Refining a nanobody against ribosomal protein uL18

The target was the bacterial large ribosomal subunit protein uL18: MAYKKRSNSSTAQRQLRHKRRRNSGTAERPRLTVFFSNKHVFAQVIDDLKGATLCACGTLSKDLKELAQGKAQSEAAAIVGKAIGERAKAAGVEKVYFDRSGYKYGKRLKALADAARKSGLDF

The starting binder was a nanobody of 112 residues: EVQLVESGGGLVQAGGSLRLSCVASGIILSASVLAWYRQPPGNERDWVATIFEDSTDYADSVKGRFTVSRDNAKNTLYLQMNSLEPEDTATYYCWDFQNQIWGQGTLVTVSS

Backbone model:
């Protein structure tokens, strides 16, 4: 790892935006949030008013683990995006607030979002 | 109110073991994606381990030496750290994906 954060004001602004969105999900429009580690991708659909996760999945989920094995992170993100969209629809969720969780909108986040939209989520 | 409180850190000799705990309140850990991170002095926070349902994964630098586990009855996440090296010196944090909150951290110092 060559370096820590690049710009303090840019990082703080991103963190502030992330905090404000963290508590915006409702039953009518839950929050779709994402998490990336070096090896894994996760997504959750959250009703922040109730403090409840309506659905969740990731590359460690039993049904996705083998499908995501050996894939580039953007491909794994698409797999997770498809799955979270399908699980959200099964839970009766059609509209979400997409929370990028402070990540840049790059290939992996786009892949997840596009797959979730293709599965029927509106955001 | 959701809180995560880490404990179990301390000073240990190289080759030794420690078990860290993260006690949660206001949240059900069994339905959450949970992780351990660590921040070495003067450095950024690095991923250590993740647990989701029955599945776990680890950073390469700790694989085979560290074990993450969960005790749902105690609403507690654990990190068992064996064969500790001076490079493991850091403040260790637990993190909950659902609520996107950190604990306060617990300091581990590994002396040679």
């Amino acid at each position: 790892m060559a370096y820590k954060k690049r710009s303090n004001s840019s990082t703080a602004q991103r963190q502030l935006r992330h905090k404000r969105r963290r508590n915006s999900g409702t039953a009518e429009r839950p929050r779709l949030t994402v998490f990336f580690s070096n090896k894994h991708v996760f997504a959750q659909v959250i009703d922040d008013l109730k403090g409840a996760t309506l659905c969740a999945c990731g590359t460690l989920s039993k049904d996705l683990k083998e499908l995501a094995q050996g894939k580039a992170q953007s491909e794994a993100a698409a797999i997770v995006g498809k799955a979270i969209g399908e699980r959200a629809k099964a839970a009766g969720v059609e509209k979400v607030y997409f929370d990028r969780s402070g990540y840049k909108y790059g290939k992996r986040l786009k892949a997840l979002a596009d797959a979730a939209r293709k599965s029927g989520l509106d955001f | 109110e959701v809180q995560l409180v880490e404990s179990g850190g301390g000073l240990v000799q190289a080759g030794g073991s420690l078990r860290l705990s993260c006690v949660a309140s206001g949240i059900i850990l069994s339905a959450s994606v949970l992780a351990w991170y660590r921040q070495p002095p003067g450095n950024e926070r690095d991923w250590v381990a993740t647990i989701f349902e029955d599945s776990t994964d680890y950073a390469d630098s700790v694989k085979g030496r560290f074990t993450v586990s969960r005790d749902n009855a105690k609403n507690t996440l654990y990190l068992q750290m064996n064969s500790l090296e001076p490079e493991d010196t850091a403040t260790y944090y637990c993190w909950d994906f659902q609520n996107q909150i950190w604990g306060q951290g617990t300091l581990v110092t590994v002396s040679s």

The site centred on a β-sheet of the target that presented Phe35, Phe42, Gln44 and Thr53, with Lys39, His40, Leu60 and Ser101 in nearby loops. The nanobody met it with its three binding loops, CDR1 to CDR3, and part of its framework. Residues are numbered sequentially along each chain, not by an antibody scheme.

All structures and effects on binding were computed, not measured, and reflect how a structure prediction model judged the interface. Each round made one or more swaps in the reference, the best design up to that point.

Round 1 combined Ser55→Gly in CDR2 with Gln100→Arg in CDR3. Ser55 had rested against the target's Leu60 and hydrogen-bonded to its backbone, while Gln100 had hydrogen-bonded to the target's His18, Thr33 and Ser101. For this variant, the predicted strength of binding shrank, and the starting design stayed the reference. The model could not place the variant reliably. Glycine has no hydroxyl to offer and arginine is longer than glutamine, so either swap could have disturbed the fit.

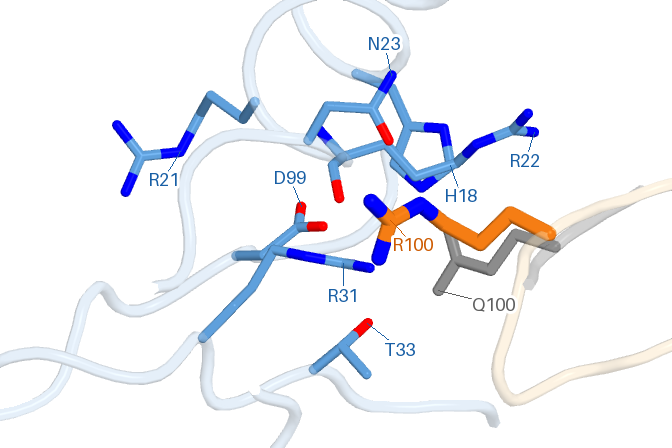
Gln100→Arg, laid onto the starting pose near the target's His18, Arg22 and Thr33, with the old side chain gray, the new one orange and target residues blue. These views use one predicted model apiece and draw its polar contacts as dashes; the text counts only contacts that most of the models share.

Round 2 paired Val33→Pro in CDR1 with Thr56→Ala in CDR2. Val33 had lain against the target's Phe42, and Thr56 had only grazed Leu60. Predicted affinity went up, and the variant became the reference. The new residues kept the same partners, but the nanobody shifted. Its Ala31 now met the target's Thr53 and its Gln98 side chain hydrogen-bonded to Gln44, while the salt bridge from its Asp54 to Lys62 was among the contacts lost. Proline may have stiffened CDR1 while still offering a nonpolar surface to Phe42, though neither swap was tested alone.

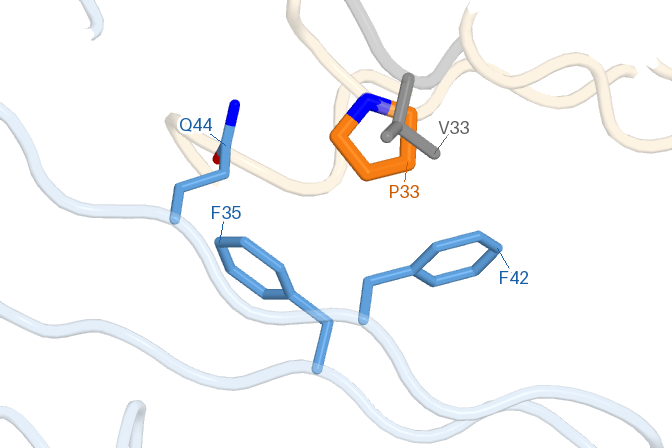
Val33→Pro beside the target's Phe35, Phe42 and Gln44.

Round 3 tried Ala31→Leu in CDR1, where alanine touched the target's Thr53 and made a backbone hydrogen bond to Gln44. With the swap applied, contact with the target was expected to persist about unchanged, and the reference was kept. Leucine preserved both interactions, although the binder's Gln100 lost its bond to Ser101. There seemed to be room for a larger side chain, but little reward for it.

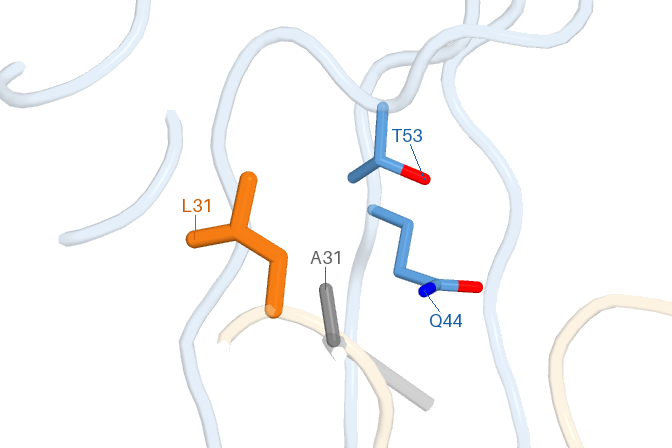
Ala31→Leu beside the target's Gln44 and Thr53.

Round 4 repeated Ala31→Leu together with Gln100→Arg, replacing a glutamine that now hydrogen-bonded to the backbone of the target's Ser101. The computed strength of binding persisted, so neither swap was retained. Leu31 behaved as before, and Arg100 leaned on Ser101 without the hydrogen bond. This tolerance of arginine cast suspicion on Gly55 in round 1, although the surrounding sequence differed.

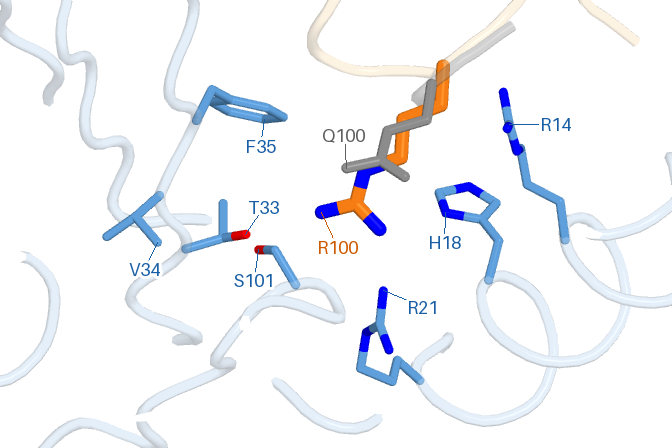
Gln100→Arg among the target's Arg14, His18, Phe35 and Ser101.

Round 5 made the swaps Asp57→Pro, Phe97→Ile and Gln100→Asn. In CDR2, Asp57 had formed a salt bridge with the target's Lys39 and a hydrogen bond with His40. In CDR3, Phe97 had covered Phe35 and Ser37, and Gln100 had reached Ser101. Predicted affinity went down sharply, and the variant was discarded. No dependable pose emerged. Losing a complementary charge, an aromatic ring or the reach of glutamine could each have contributed.

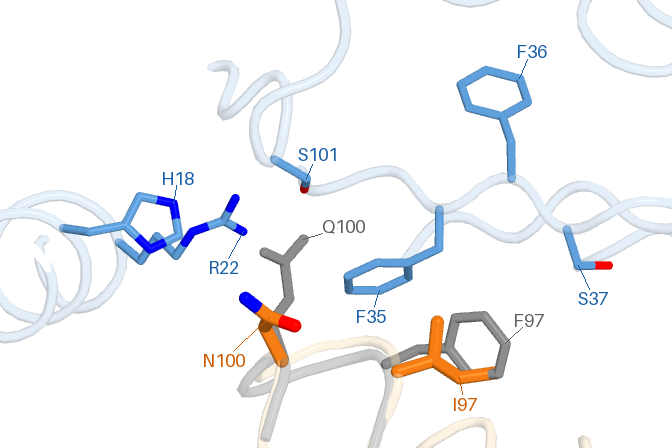
Phe97→Ile and Gln100→Asn, laid onto the reference pose near the target's Phe35, Ser37 and Ser101.

Round 6 tested Phe52→Pro in CDR2. The phenylalanine ring had sat against the target's Phe42, Ala56, Cys57 and Leu60. With proline in its place, contact was expected to weaken greatly, and the swap was dropped. The model found no convincing arrangement of the complex. Proline probably could not fill this largely hydrophobic patch, and it may also have distorted the loop.

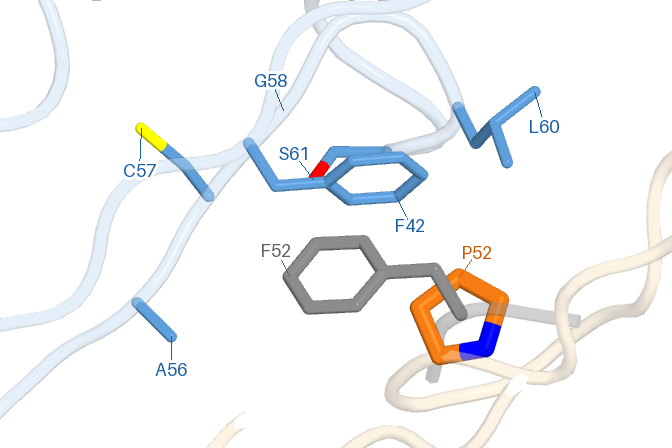
Phe52→Pro beside the target's Phe42, Ala56, Cys57 and Leu60.

Round 7 combined Ser32→Ala, Pro33→Val and Ala56→Ser. Ser32 had brushed the target's Gln44, Pro33 had lain on Phe42, and Ala56 had grazed Leu60. The predicted strength of binding shrank, leaving the reference in place. Val33 still met Phe42 and Ser56 lightly touched Leu60 and Lys65, but Ala32 made no lasting contact. The hydrogen bonds from the binder's Gln98 to Gln44 and from Gln100 to Ser101 disappeared. This was consistent with Pro33 helping to seat the loops, without isolating its effect.

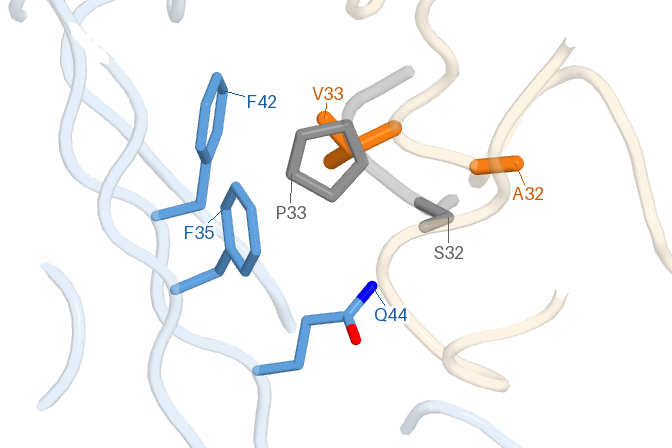
Pro33→Val and Ser32→Ala near the target's Phe35, Phe42 and Gln44.

Round 8 introduced Ser30→Arg at a CDR1 position with no consistent target contact. Predicted affinity stayed about the same, and the reference stood. The pose shifted, but arginine also found no partner, which probably explained the indifference.

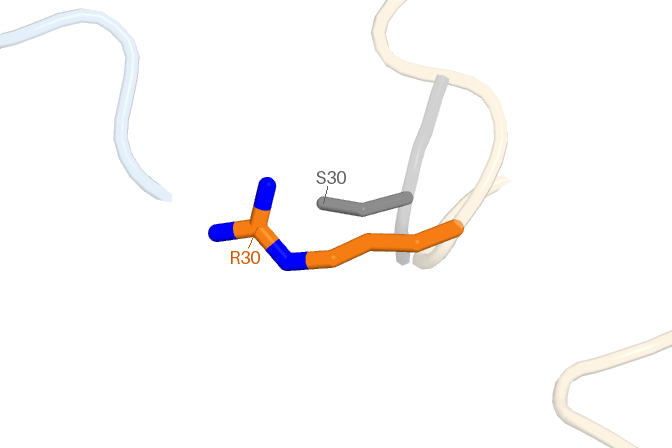
Ser30→Arg, with no target residue close enough to be drawn.

Round 9 paired Ala31→Met with Thr50→Gly. Ala31 had engaged the target's Gln44 and Thr53, and Thr50 in CDR2 had nestled against Phe42 and Leu60. When both were applied, the modelled contact weakened, and the pair was set aside. Met31 kept Thr53 but lost the backbone bond to Gln44, as the binder's Gln98 also lost its bond to that residue. Gly50 barely reached Leu60. The shifted pose brought new contacts with the target's Lys39, His40 and Lys65, which apparently did not make up for the looser hold on the sheet.

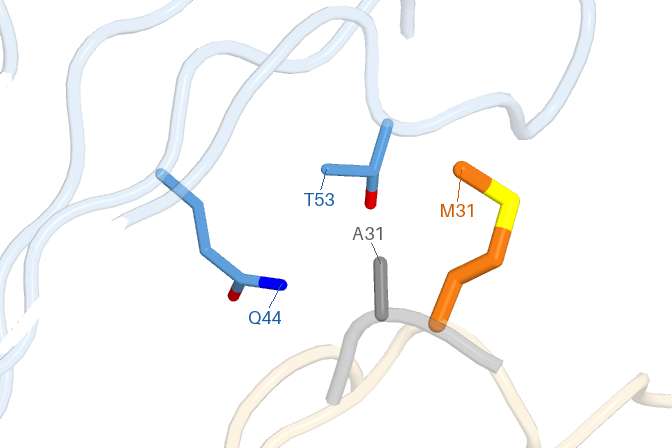
Ala31→Met beside the target's Gln44 and Thr53.

Round 10 brought together Ser30→Arg, Ala31→Leu and Gln100→Arg. Ser30 had no partner, Ala31 met the target's Gln44 and Thr53, and Gln100 bonded to Ser101. The predicted strength of binding grew, and all three swaps entered the reference. Arg30 remained free, while Leu31 extended its packing to the target's Ala56. Arg100 hydrogen-bonded to the Ser101 backbone and lay against Arg14 despite their like charges. Since the same swaps had been neutral in rounds 3, 4 and 8, the gain seemed to depend on their combination.

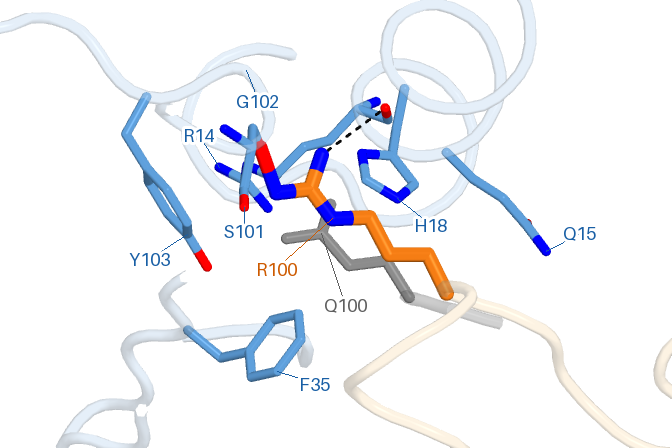
Gln100→Arg near the target's Arg14, Ser101 and Tyr103.

Round 11 tried Ile101→Phe in CDR3, where isoleucine had no regular partner on the target. Predicted affinity stayed about level, and isoleucine was kept. The new ring reached the target's Gln15, but touching a polar side chain at the edge of the site evidently added little.

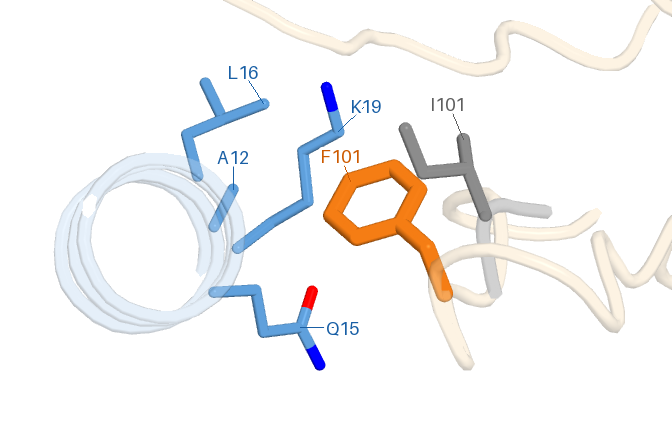
Ile101→Phe near the target's Ala12, Gln15, Leu16 and Lys19.

Round 12 made the swap Phe52→Tyr, adding a hydroxyl to the ring that contacted the target's Phe42, Ala56, Cys57, Leu60 and Ser61. Contact with the target was predicted to weaken severely, and Phe52 stayed. As with proline, no trustworthy pose was found. The patch probably lacked either room or a hydrogen-bond partner for the hydroxyl. Taken together, the two swaps suggested a close fit to phenylalanine that aromatic character alone could not supply.

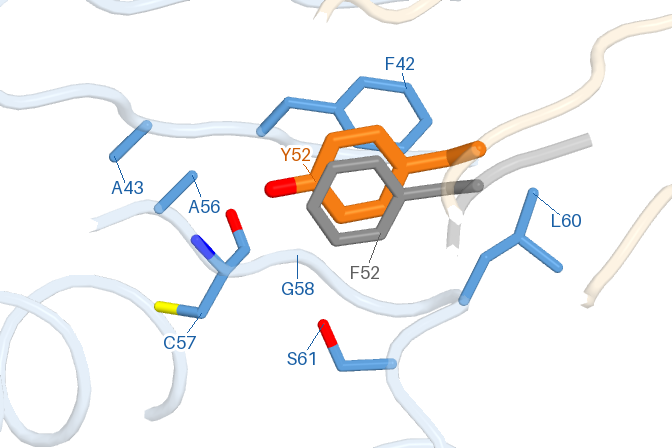
Phe52→Tyr beside the target's Phe42, Ala56, Cys57, Leu60 and Ser61.

Round 13 replaced the unengaged Ile101 with a smaller, polar residue, Ile101→Thr. The computed strength of binding persisted, and the reference was unchanged. The pose moved, but threonine made no stable contact, suggesting that hydrophobicity mattered little here.

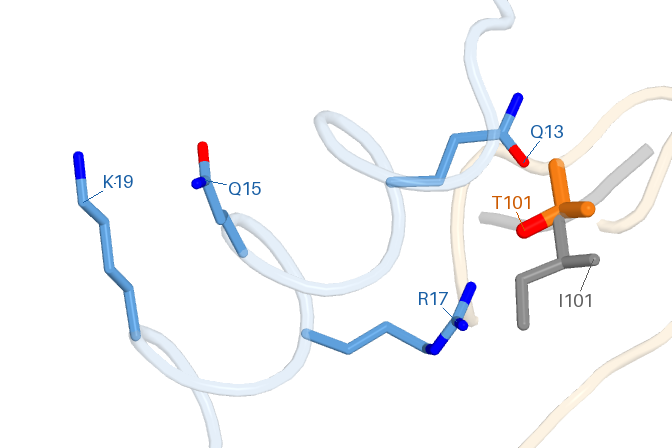
Ile101→Thr near the target's Gln13, Gln15, Arg17 and Lys19.

Round 14 tested Leu29→Phe in CDR1, where leucine had made no sustained contact with the target. Predicted affinity went up, and Phe29 was carried forward. It did not engage the target either, and a hydrogen bond from the binder's Glu53 to Ser61 was lost. The contacts did not explain the gain, although an effect on the shape of CDR1 was possible.

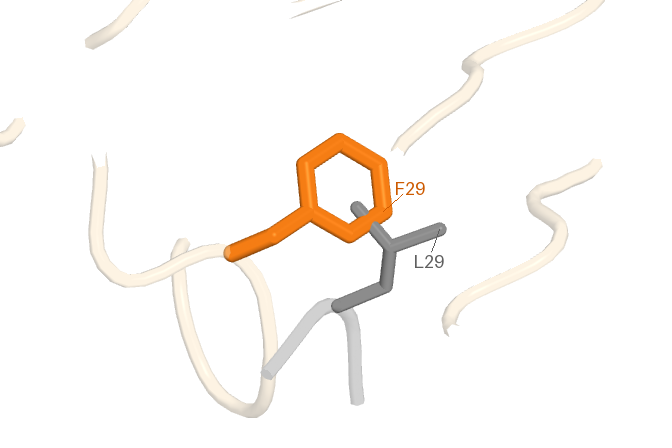
Leu29→Phe, with no target residue close enough to be drawn.

Round 15 tried Ile101→Leu, exchanging the still unpartnered isoleucine for its isomer. With this swap, contact was expected to remain much as it was, and the reference was retained. Leucine also failed to settle on the target, as might be expected at a peripheral position.

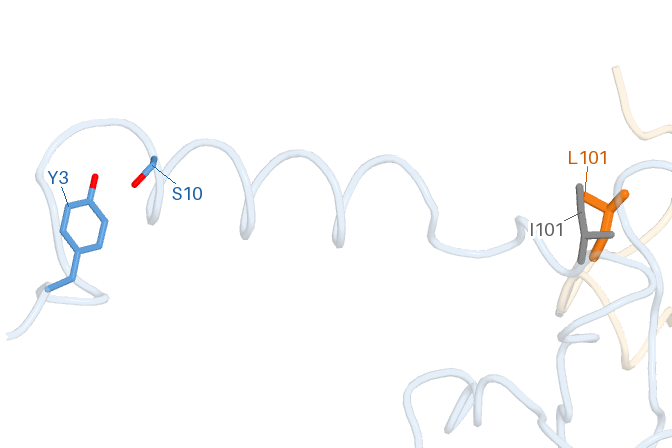
Ile101→Leu near the target's Tyr3 and Ser10.

Round 16 combined Asp54→Glu in CDR2 with Ile101→Arg. Neither old residue held a persistent target contact in the reference. The predicted strength of binding grew, and the variant became the reference. Neither new side chain found a lasting partner, but the binder's Asn99 gained a hydrogen bond to the target's Arg22. The benefit may therefore have been indirect, and it could not be assigned to either swap.

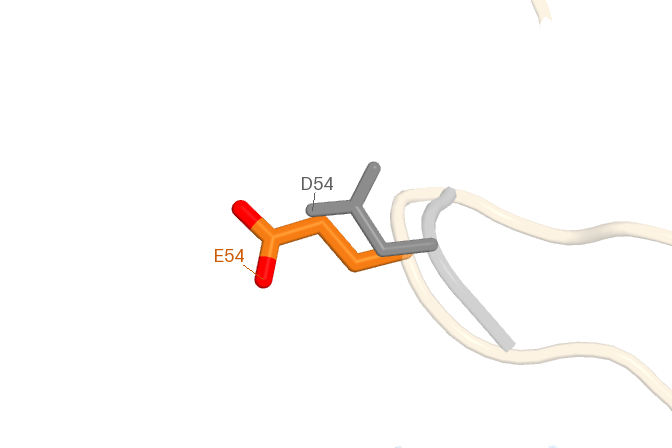
Asp54→Glu, with no target residue close enough to be drawn.

Round 17 tested Ser55→Lys, replacing the serine that packed against the target's Leu60 and hydrogen-bonded to its backbone. Predicted affinity went down, and serine was kept. Lysine touched Leu60 and Lys62 but lost the hydrogen bond, and the binder's Phe52 lost contact with Ser61. Nearby positive charge may have hurt, but the feature shared with the glycine of round 1 was the missing hydroxyl.

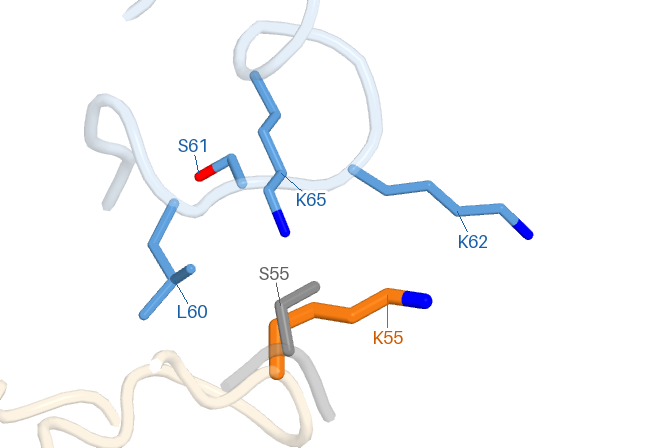
Ser55→Lys near the target's Leu60, Ser61, Lys62 and Lys65.

The best design was the reference from round 16, with a confidently modelled interface and predicted binding far better than at the start. It carried Leu29→Phe, Ser30→Arg, Ala31→Leu, Val33→Pro, Asp54→Glu, Thr56→Ala, Gln100→Arg and Ile101→Arg.

Its sequence was: EVQLVESGGGLVQAGGSLRLSCVASGIIFRLSPLAWYRQPPGNERDWVATIFEESADYADSVKGRFTVSRDNAKNTLYLQMNSLEPEDTATYYCWDFQNRRWGQGTLVTVSS

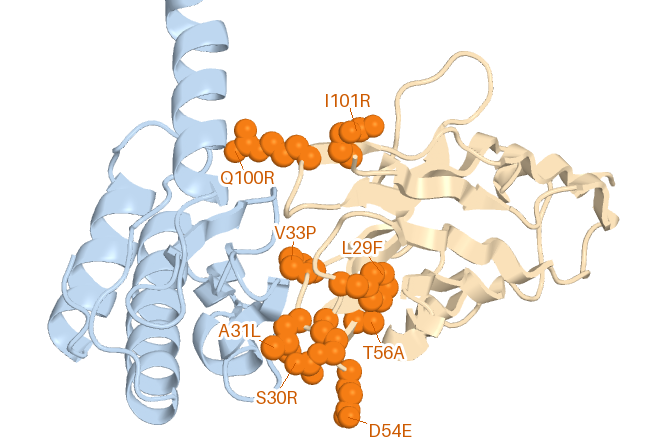
The whole final complex, with the target pale blue, the binder pale orange and the side chains that differ from the start shown as orange spheres.

For this target, the predictions favored close nonpolar packing bordered by well-placed polar groups. The binder's Phe52, supported by Thr50 and Pro33, covered the patch around the target's Phe42 and Leu60, while Phe97 covered Phe35 and Leu31 met Thr53. Around this core, the models favored a small hydroxyl side chain at position 55 for the Leu60 backbone and retained an acid at 57 for Lys39 and His40. The binder's Ser32, Gln98 and Leu31 backbone hydrogen-bonded to Gln44, its Asn99 to Arg22, and its Arg100 to Ser101 and Tyr103.

The clearest swaps to avoid were proline or tyrosine at binder position 52 and lysine at 55. Glycine at 50 or 55 and the removal of Asp57 or Phe97 were also suspect, but were tested only alongside other swaps. Position 101 tolerated varied side chains, and the gains that came with swaps at 29, 30, 54 and 101 showed that residues without direct contacts were worth exploring, both singly and in combination.